Changes to a nanobody against the toxin RelG

The target was the toxin RelG: MSGYELRITSSAAKSLMKLPRVEQKRIRTAVDALPADPRPHGVTKLSGTTDSYRIRVGNYRIVYTIDDGELIIVVVRIGHRKEVYNR

The starting nanobody, numbered sequentially along its chain, was: EVQLLESGGGEVQPGGSLRLSCAASGFPTNTLPDSWYRQAPGKQREWVSHIYYPGSTDYAESVKGRFTISRDNAKNTLYLQMSSLRAEDTAVYYCARWKESDDIYRLVWGQGTLVTVKP

Structure prediction before any mutation:
Amino acid sequence: MSGYELRITSSAAKSLMKLPRVEQKRIRTAVDALPADPRPHGVTKLSGTTDSYRIRVGNYRIVYTIDDGELIIVVVRIGHRKEVYNR
Amino acid sequence: EVQLLESGGGEVQPGGSLRLSCAASGFPTNTLPDSWYRQAPGKQREWVSHIYYPGSTDYAESVKGRFTISRDNAKNTLYLQMSSLRAEDTAVYYCARWKESDDIYRLVWGQGTLVTVKP
């Protein structure tokens, strides 16, 4: 069974590596699941783009693209929601 | 170009130990860690351990305290020392390293080495 190839942009990688290790681990778990389930429950498709998606992991949002033709997923942004947790 | 070749797998009794090696060509990045993953029959590939530049490590809870990742930069070799092995550790083990090209990181995998923990 072929799965999607997972890639990450340099900017997203740098953002990830700045986070506390607990958050890195949590985000890595969610991202590692994407090749087998590219559009998991709770995913948001981003309007105004083709094949861009967002998932939430705690206080972080992970933006990625899916190319169903080439079977490639690229994590393009990892960002904090900019507010205190769950107001 | 990054190429990875795992070795050291085999059959072992429960409670036993094995040391896996991963001979690499190319260079590790300073941004993303080198890793070990594993895949048991019928299951998805799962993360086992990371080693970061300059040397800090992290482990999945299921292997913490039993497995140790290390890296010899002079030999460009990644290791996984496994001890207190259990039947549930039976899997093909893969090393993985990120390769950067054109502001994109791709994860490069070895061919895998089979570890079987006999019941």
């Amino acid at each position: 069974m072929s799965g999607y190839e997972l890639r990450i942009t340099s900017s997203a990688a740098k953002s990830l590596m700045k986070l506390p290790r607990v958050e890195q681990k949590r985000i890595r778990t969610a991202v590692d699941a994407l090749p087998a389930d590219p559009r998991p429950h709770g995913v948001t498709k981003l309007s105004g783009t083709t094949d861009s998606y967002r998932i939430r992991v705690g206080n972080y949002r992970i933006v990625y693209t899916i190319d169903d033709g080439e079977l490639i997923i690229v994590v393009v942004r990892i960002g904090h929601r900019k507010e205190v947790y769950n107001r | 170009e990054v190429q990875l070749l795992e070795s050291g797998g085999g059959e072992v009794q429960p409670g036993g130990s094995l040391r896996l090696s991963c001979a690499a060509s190319g260079f590790p990045t300073n941004t993303l860690p080198d890793s070990w993953y594993r895949q048991a029959p019928g299951k998805q590939r799962e993360w086992v351990s990371h080693i970061y530049y300059p040397g800090s490590t992290d482990y999945a809870e299921s292997v913490k305290g039993r497995f140790t990742i290390s890296r010899d930069n002079a030999k460009n070799t990644l290791y996984l020392q496994m001890s207190s092995l259990r039947a549930e550790d039976t899997a093909v083990y893969y090393c993985a390293r990120w390769k950067e090209s054109d502001d994109i990181y791709r994860l490069v995998w070895g061919q895998g080495t089979l570890v079987t923990v006999k019941p």

All structures and outcomes here were computed rather than measured, with each candidate judged by a predicted interface score.

The first candidate made the binder changes T31W and L32Y in CDR1 and D103L in CDR3, and was predicted to be very harmful. Originally, T31 and L32 rested against A13 on a target helix, L32 also reached target M17, and D103 formed a backbone hydrogen bond with target S10. The candidate could not be placed reliably, so its contacts offered no explanation.

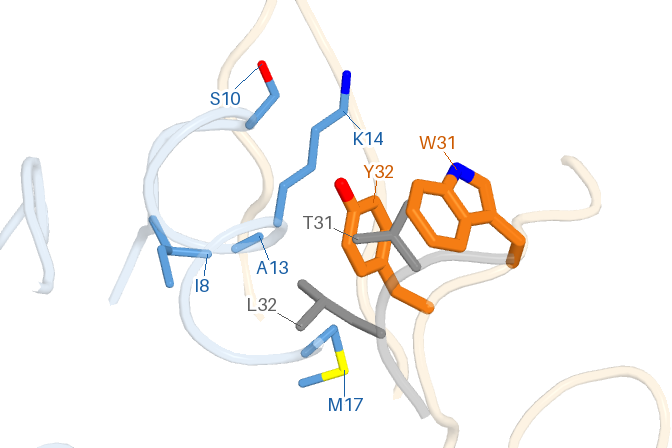
L32Y and T31W near target A13 and M17, with old side chains in gray, new ones in orange and target residues in blue. Dashes in these pictures mark polar contacts in a single prediction; the discussion ignores those that don't recur across predictions.

Y52D and S56D in CDR2, together with W98Y in CDR3, were predicted to destabilize the complex greatly. In the starting binder, Y52 lay against target M17 and R21, S56 hydrogen-bonded to that arginine, and W98 touched target I8. No dependable binding mode emerged. Lost aromatic surface may have outweighed any attraction between the new acids and the arginine.

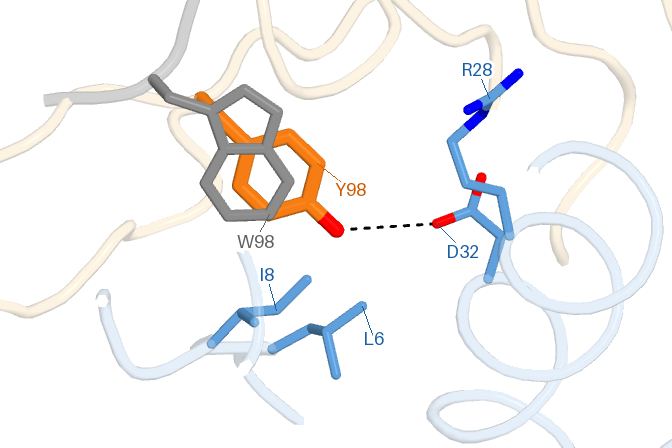
W98Y beside target L6, I8, R28 and D32.

The CDR3 pair W98L and Y105L was far inferior by the score. Both original rings contacted I8 on the target's strand, and Y105 also covered target S10 and A13. The new arrangement was uncertain, but leucine is smaller and lacks a flat face, so hydrophobicity alone may not have been enough here.

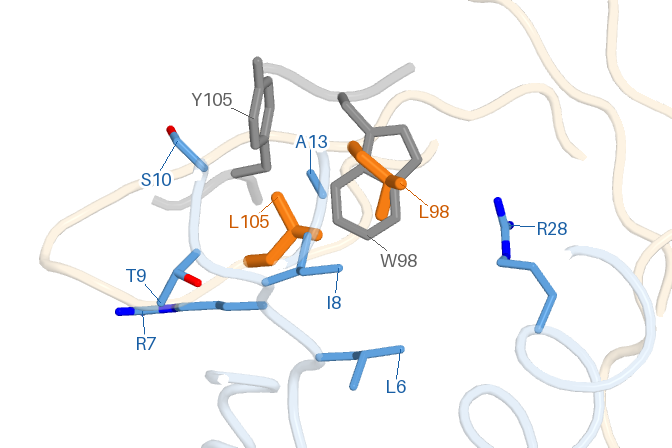
Y105L and W98L, overlaid on the earlier design's pose, near target I8, S10 and A13.

H50Y and Y52M in CDR2 were predicted to be harmless, with no clear gain. Y50 leaned on target R28 as histidine had, while M52 kept the contact with target M17 but not R21. Elsewhere, binder L32 left target M17, and binder R106 lost its salt bridge to target E5. Those contacts appeared dispensable in this setting. The starting design remained the running best.

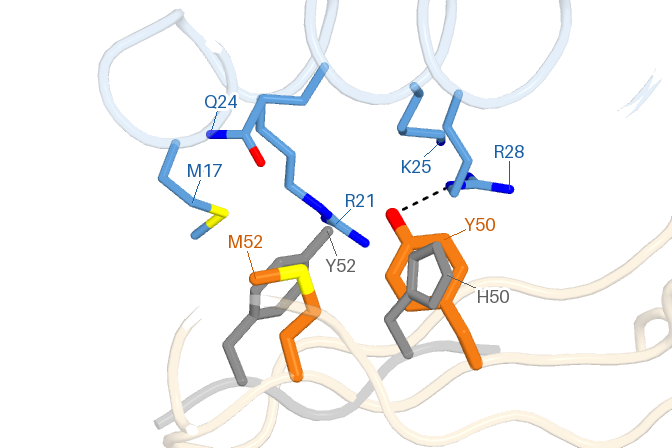
Y52M and H50Y facing target M17, R21 and R28.

Combining T31S with Y52D was predicted to be very harmful. T31 had touched target A13, and Y52 had spanned target M17 and R21. Both replacements removed nonpolar surface, a possible cause, although the modelled placement was too uncertain to show what became of the contacts.

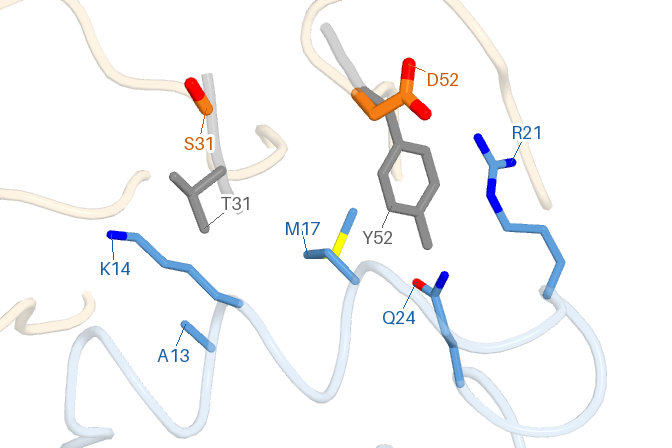
Y52D and T31S, overlaid on the earlier design's pose, near target A13, M17 and R21.

Y52D with I104F in CDR3 was inferior by the score. D52 formed a salt bridge with target R21, but binder S56 lost its hydrogen bond to that residue. F104 touched target R7 without the T9 contact that isoleucine had made. The links from binder E100 to target S10 and from binder R106 to target E5 also disappeared. The new charge pair apparently did not repay these losses.

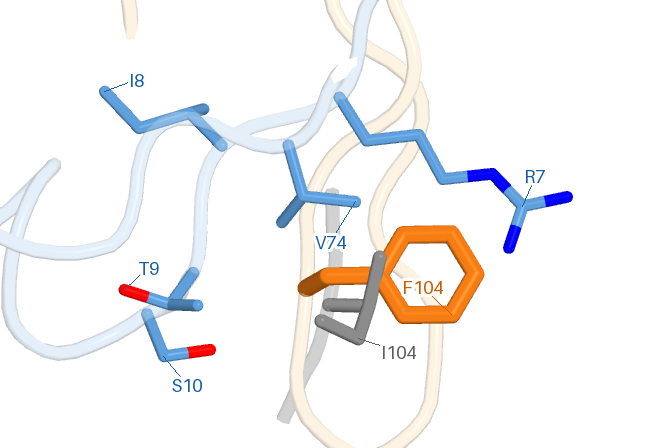
I104F beside target R7 and T9.

P54D and S56N in CDR2 came out about level with the running best by the score. Where proline had made no steady contact, D54 formed a salt bridge with target R21. N56 rested against the same arginine without serine's hydrogen bond, so the gain and loss may have cancelled. Neither change was kept.

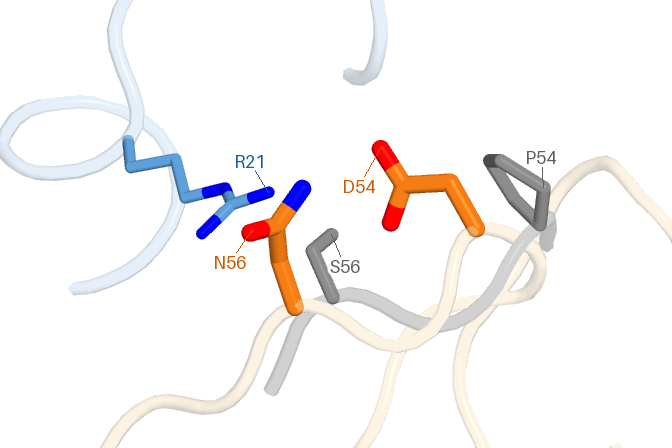
S56N and P54D around target R21.

The candidate carrying L32W and W98Y was predicted to destabilize the complex severely. It enlarged the side chain that had sat against target A13 and M17 and shrank the one on target I8. Crowding and lost packing were both possible, but there was no trustworthy structure to distinguish them.

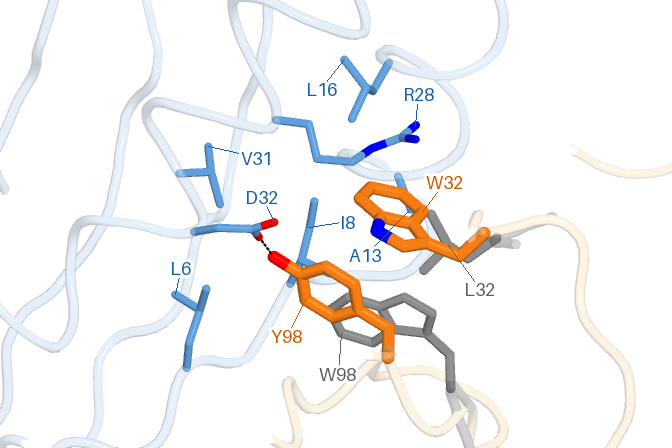
L32W and W98Y among target I8, A13, L16 and R28.

S35T in CDR1 and L107W in CDR3 were predicted to be strongly harmful. S35 had no lasting target contact, and L107 only grazed target L6. The candidate found no reliable placement, and such sparse original contacts did not explain so large a loss.

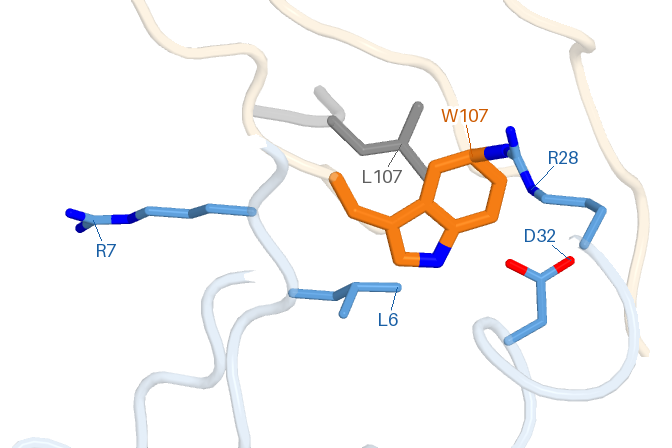
L107W near target L6, R7, R28 and D32.

S56D in CDR2 and E100L in CDR3 were predicted to be helpful. D56 turned the hydrogen bond with target R21 into a salt bridge. L100 gave up glutamate's hydrogen bond to target S10 and only brushed it, while binder D103 lost part of its hydrogen bonding to that serine. Pairing an acid with the positively charged helix was a plausible source of the gain, though neither change was tested alone. Both were carried forward in the new running best.

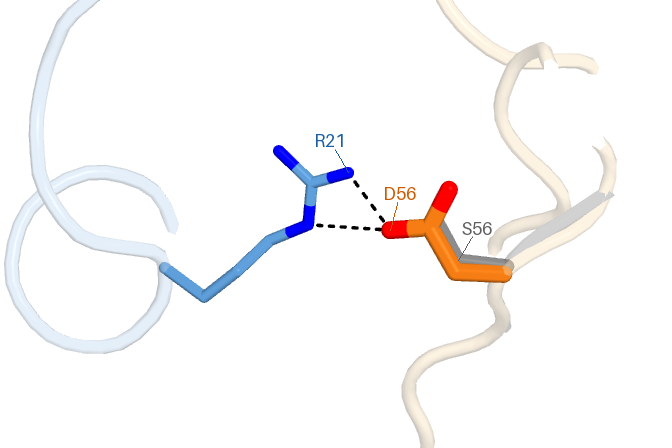
S56D beside target R21.

L32I, Y105M and R106Y together were far inferior to this running best by the score. L32 had contacted target A13 and M17, Y105 had lain across target I8, S10 and A13, and R106 had rested against target R7 despite their shared positive charge. Any relief from removing that repulsion was evidently insufficient, and the new contacts could not be modelled with confidence.

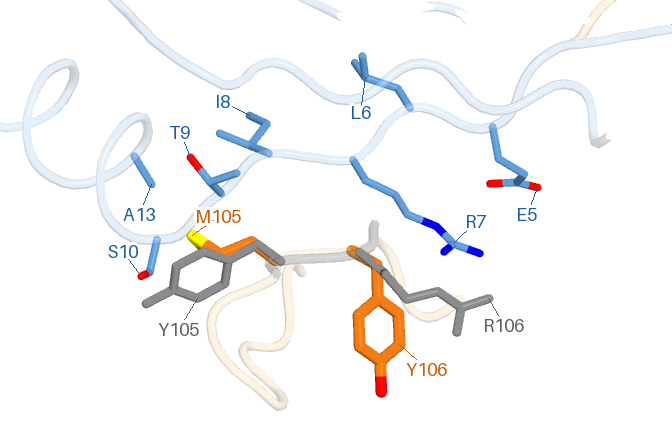
Y105M and R106Y along target E5, R7, I8 and S10.

D56W, Y105L and R106Q were predicted to destabilize the complex greatly. W56 touched target R21 but could not form the salt bridge. L105 retained its backbone hydrogen bond and packing with target I8, yet no longer reached target S10 or A13. Q106 hydrogen-bonded to target E5, and binder L107 gained a backbone bond to target L6, while binder T31 and Y52 lost contact with target A13 and M17, respectively. The new hydrogen bonds seemingly could not replace the lost charge pairing and packing.

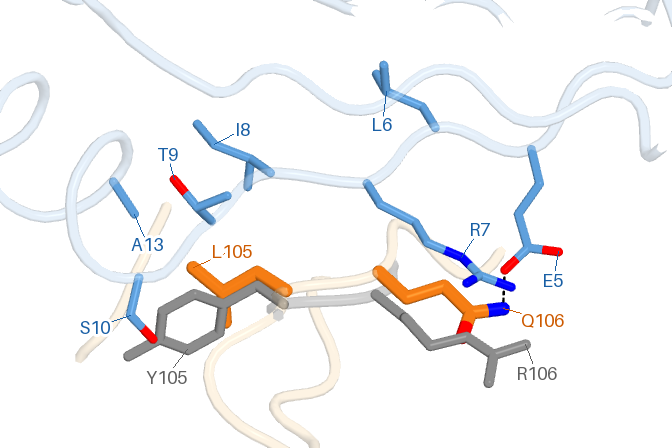
Y105L and R106Q near target E5, R7, I8 and A13.

H50L in CDR2 and I104L in CDR3 were predicted to stabilize the complex. L50 stayed against target R28 without the hydrogen bond that histidine made in the running best, and L104 touched target R7 and T9 just as isoleucine had. Binder Y59 lost a backbone hydrogen bond to target K25. The contacts did not explain the gain, although leucine may have fitted the nonpolar stem of either arginine better. This candidate became the running best.

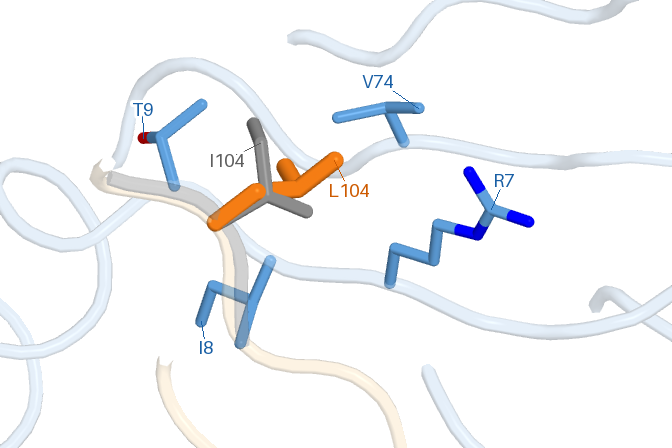
I104L beside target R7 and T9.

The CDR2 changes Y52D and D58G were predicted to be very harmful. Position 52 traded packing against target R21 for a salt bridge with target R28. Glycine removed the salt bridge from D58 to target K25 and left hardly any contact there, and binder R106 lost its bridge to target E5. Besides removing a well-placed acid, glycine may have loosened the binder's backbone.

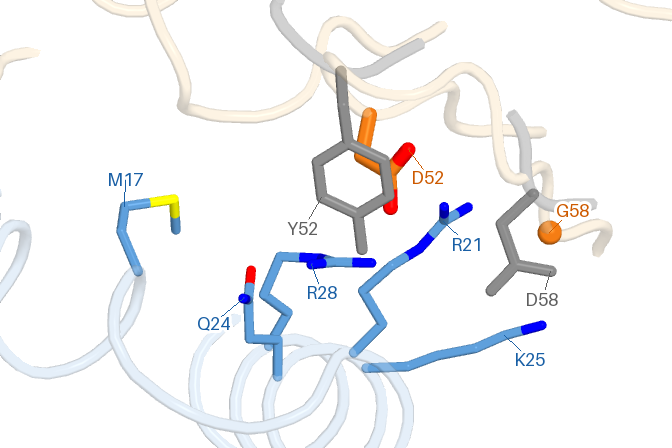
Y52D and D58G facing target R21, K25 and R28.

Y52D paired with R106E was far inferior by the score. D52 replaced ring packing on target R21 with a salt bridge. E106 still touched target R7, but put a negative charge near target E5, which had been the arginine's salt-bridge partner. That repulsion, the missing ring or both may have outweighed a new backbone bond from binder L107 to target L6.

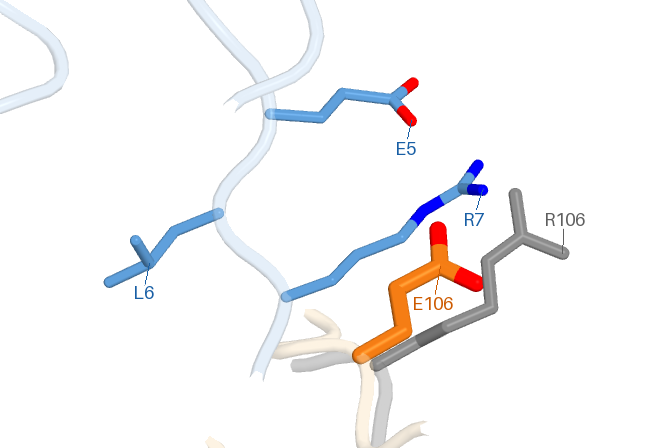
R106E beside target E5, L6 and R7.

With Y52W and D103F, the complex was predicted to be much less stable. W52 extended tyrosine's contact with target R21 to include M17 and Q24, and F103 preserved the backbone bond to target S10. Nothing in these contacts accounted for the loss, and touching more of the target did not ensure a better prediction.

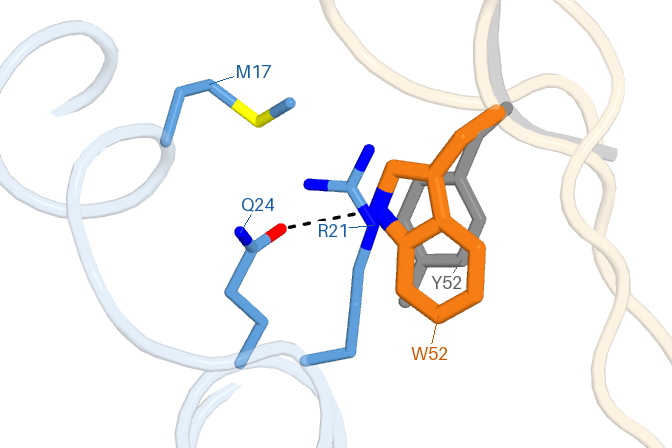
Y52W near target M17, R21 and Q24.

S35R, Y52R and Y59F were predicted to be strongly harmful. Unlike serine, R35 reached target R28 and formed a salt bridge with target D32, while F59 in CDR2 lost a faint contact with target K25. R52 still lay against target R21 but brought a positive charge close to both it and target R28. Repulsion from this basic helix was a plausible cost, though it was not isolated.

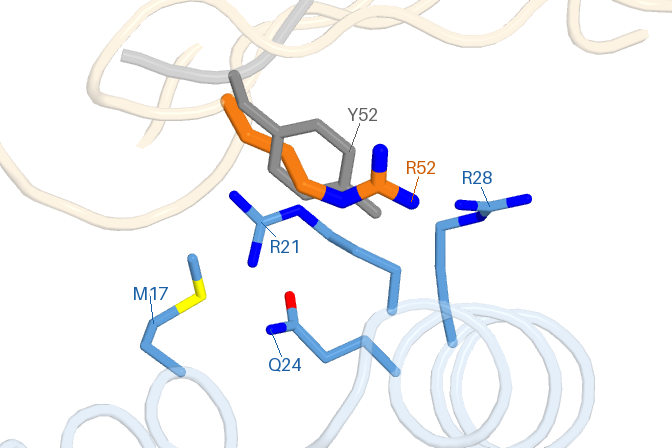
Y52R among target M17, R21, Q24 and R28.

P33W in CDR1, P54Y in CDR2 and L104Y in CDR3 were superior by the score. The prolines had only skimmed target M17 and R21, respectively. W33 now lay against target L16, R28 and D32 and hydrogen-bonded to that aspartate, while Y54 covered target R21 and K25. Y104 left target T9 but added a hydrogen bond to its contact with target R7. Nearby, binder Y52 shifted from target R21 to K25 and R28, and binder Y53 met target M17. Binder Y37 lost its hydrogen bond to target D32, and binder D58 its packing on target K25. Rings with polar groups can both cover long charged side chains and bond to their tips, which may explain the joint gain. All three changes were kept.

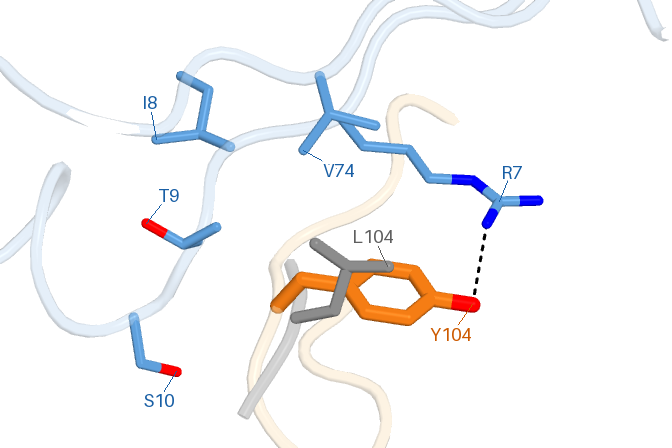
L104Y beside target R7 and T9.

That candidate was the best overall and far superior to the start by the score. It carried P33W, H50L, P54Y, S56D, E100L and I104Y relative to the starting nanobody: EVQLLESGGGEVQPGGSLRLSCAASGFPTNTLWDSWYRQAPGKQREWVSLIYYYGDTDYAESVKGRFTISRDNAKNTLYLQMSSLRAEDTAVYYCARWKLSDDYYRLVWGQGTLVTVKP

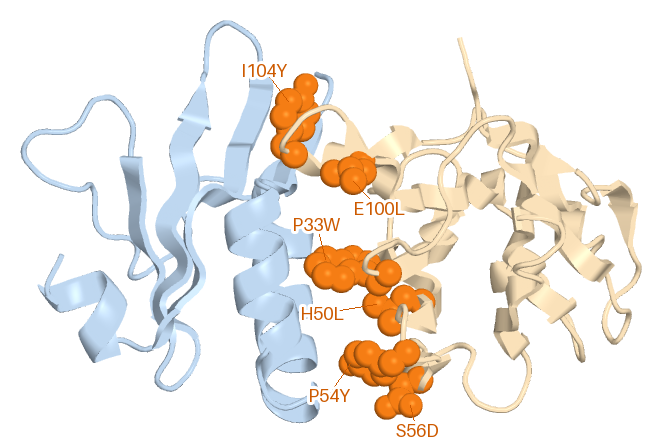
The whole final complex, with the target in pale blue, the binder in pale orange and side chains that differ from the start as orange spheres.

The predictions favored a binder that held both the strand and the helices of RelG. Along the strand and just beyond it, the backbones of binder L107, Y105 and D103 paired with target L6, I8 and S10. Aromatic side chains accompanied that pairing, with binder W98 over target L6 to I8, Y105 against target S10 and A13, and Y104 bonded to target R7. Binder R106 lay against target E5 and R7.

On the helices, the predictions favored tryptophan at binder position 33, leucine at 50, and tyrosines at 52, 53 and 54, together covering target L16, M17 and the long basic side chains of R21, K25 and R28. An aspartate at binder position 56 supplied the opposite charge for target R21 and K25. Because changes always came in groups, these preferences describe combinations rather than proven single effects.

The predictions disfavored candidates that shrank binder W98 or Y105, replaced L32, D103 or R106, or removed the acid at 56 or 58. At binder position 52, methionine was tolerated, but every candidate with aspartate, arginine or tryptophan fared worse. Even beside a basic helix, they favored keeping that tyrosine and placing the acid nearby over trading the ring for a salt bridge.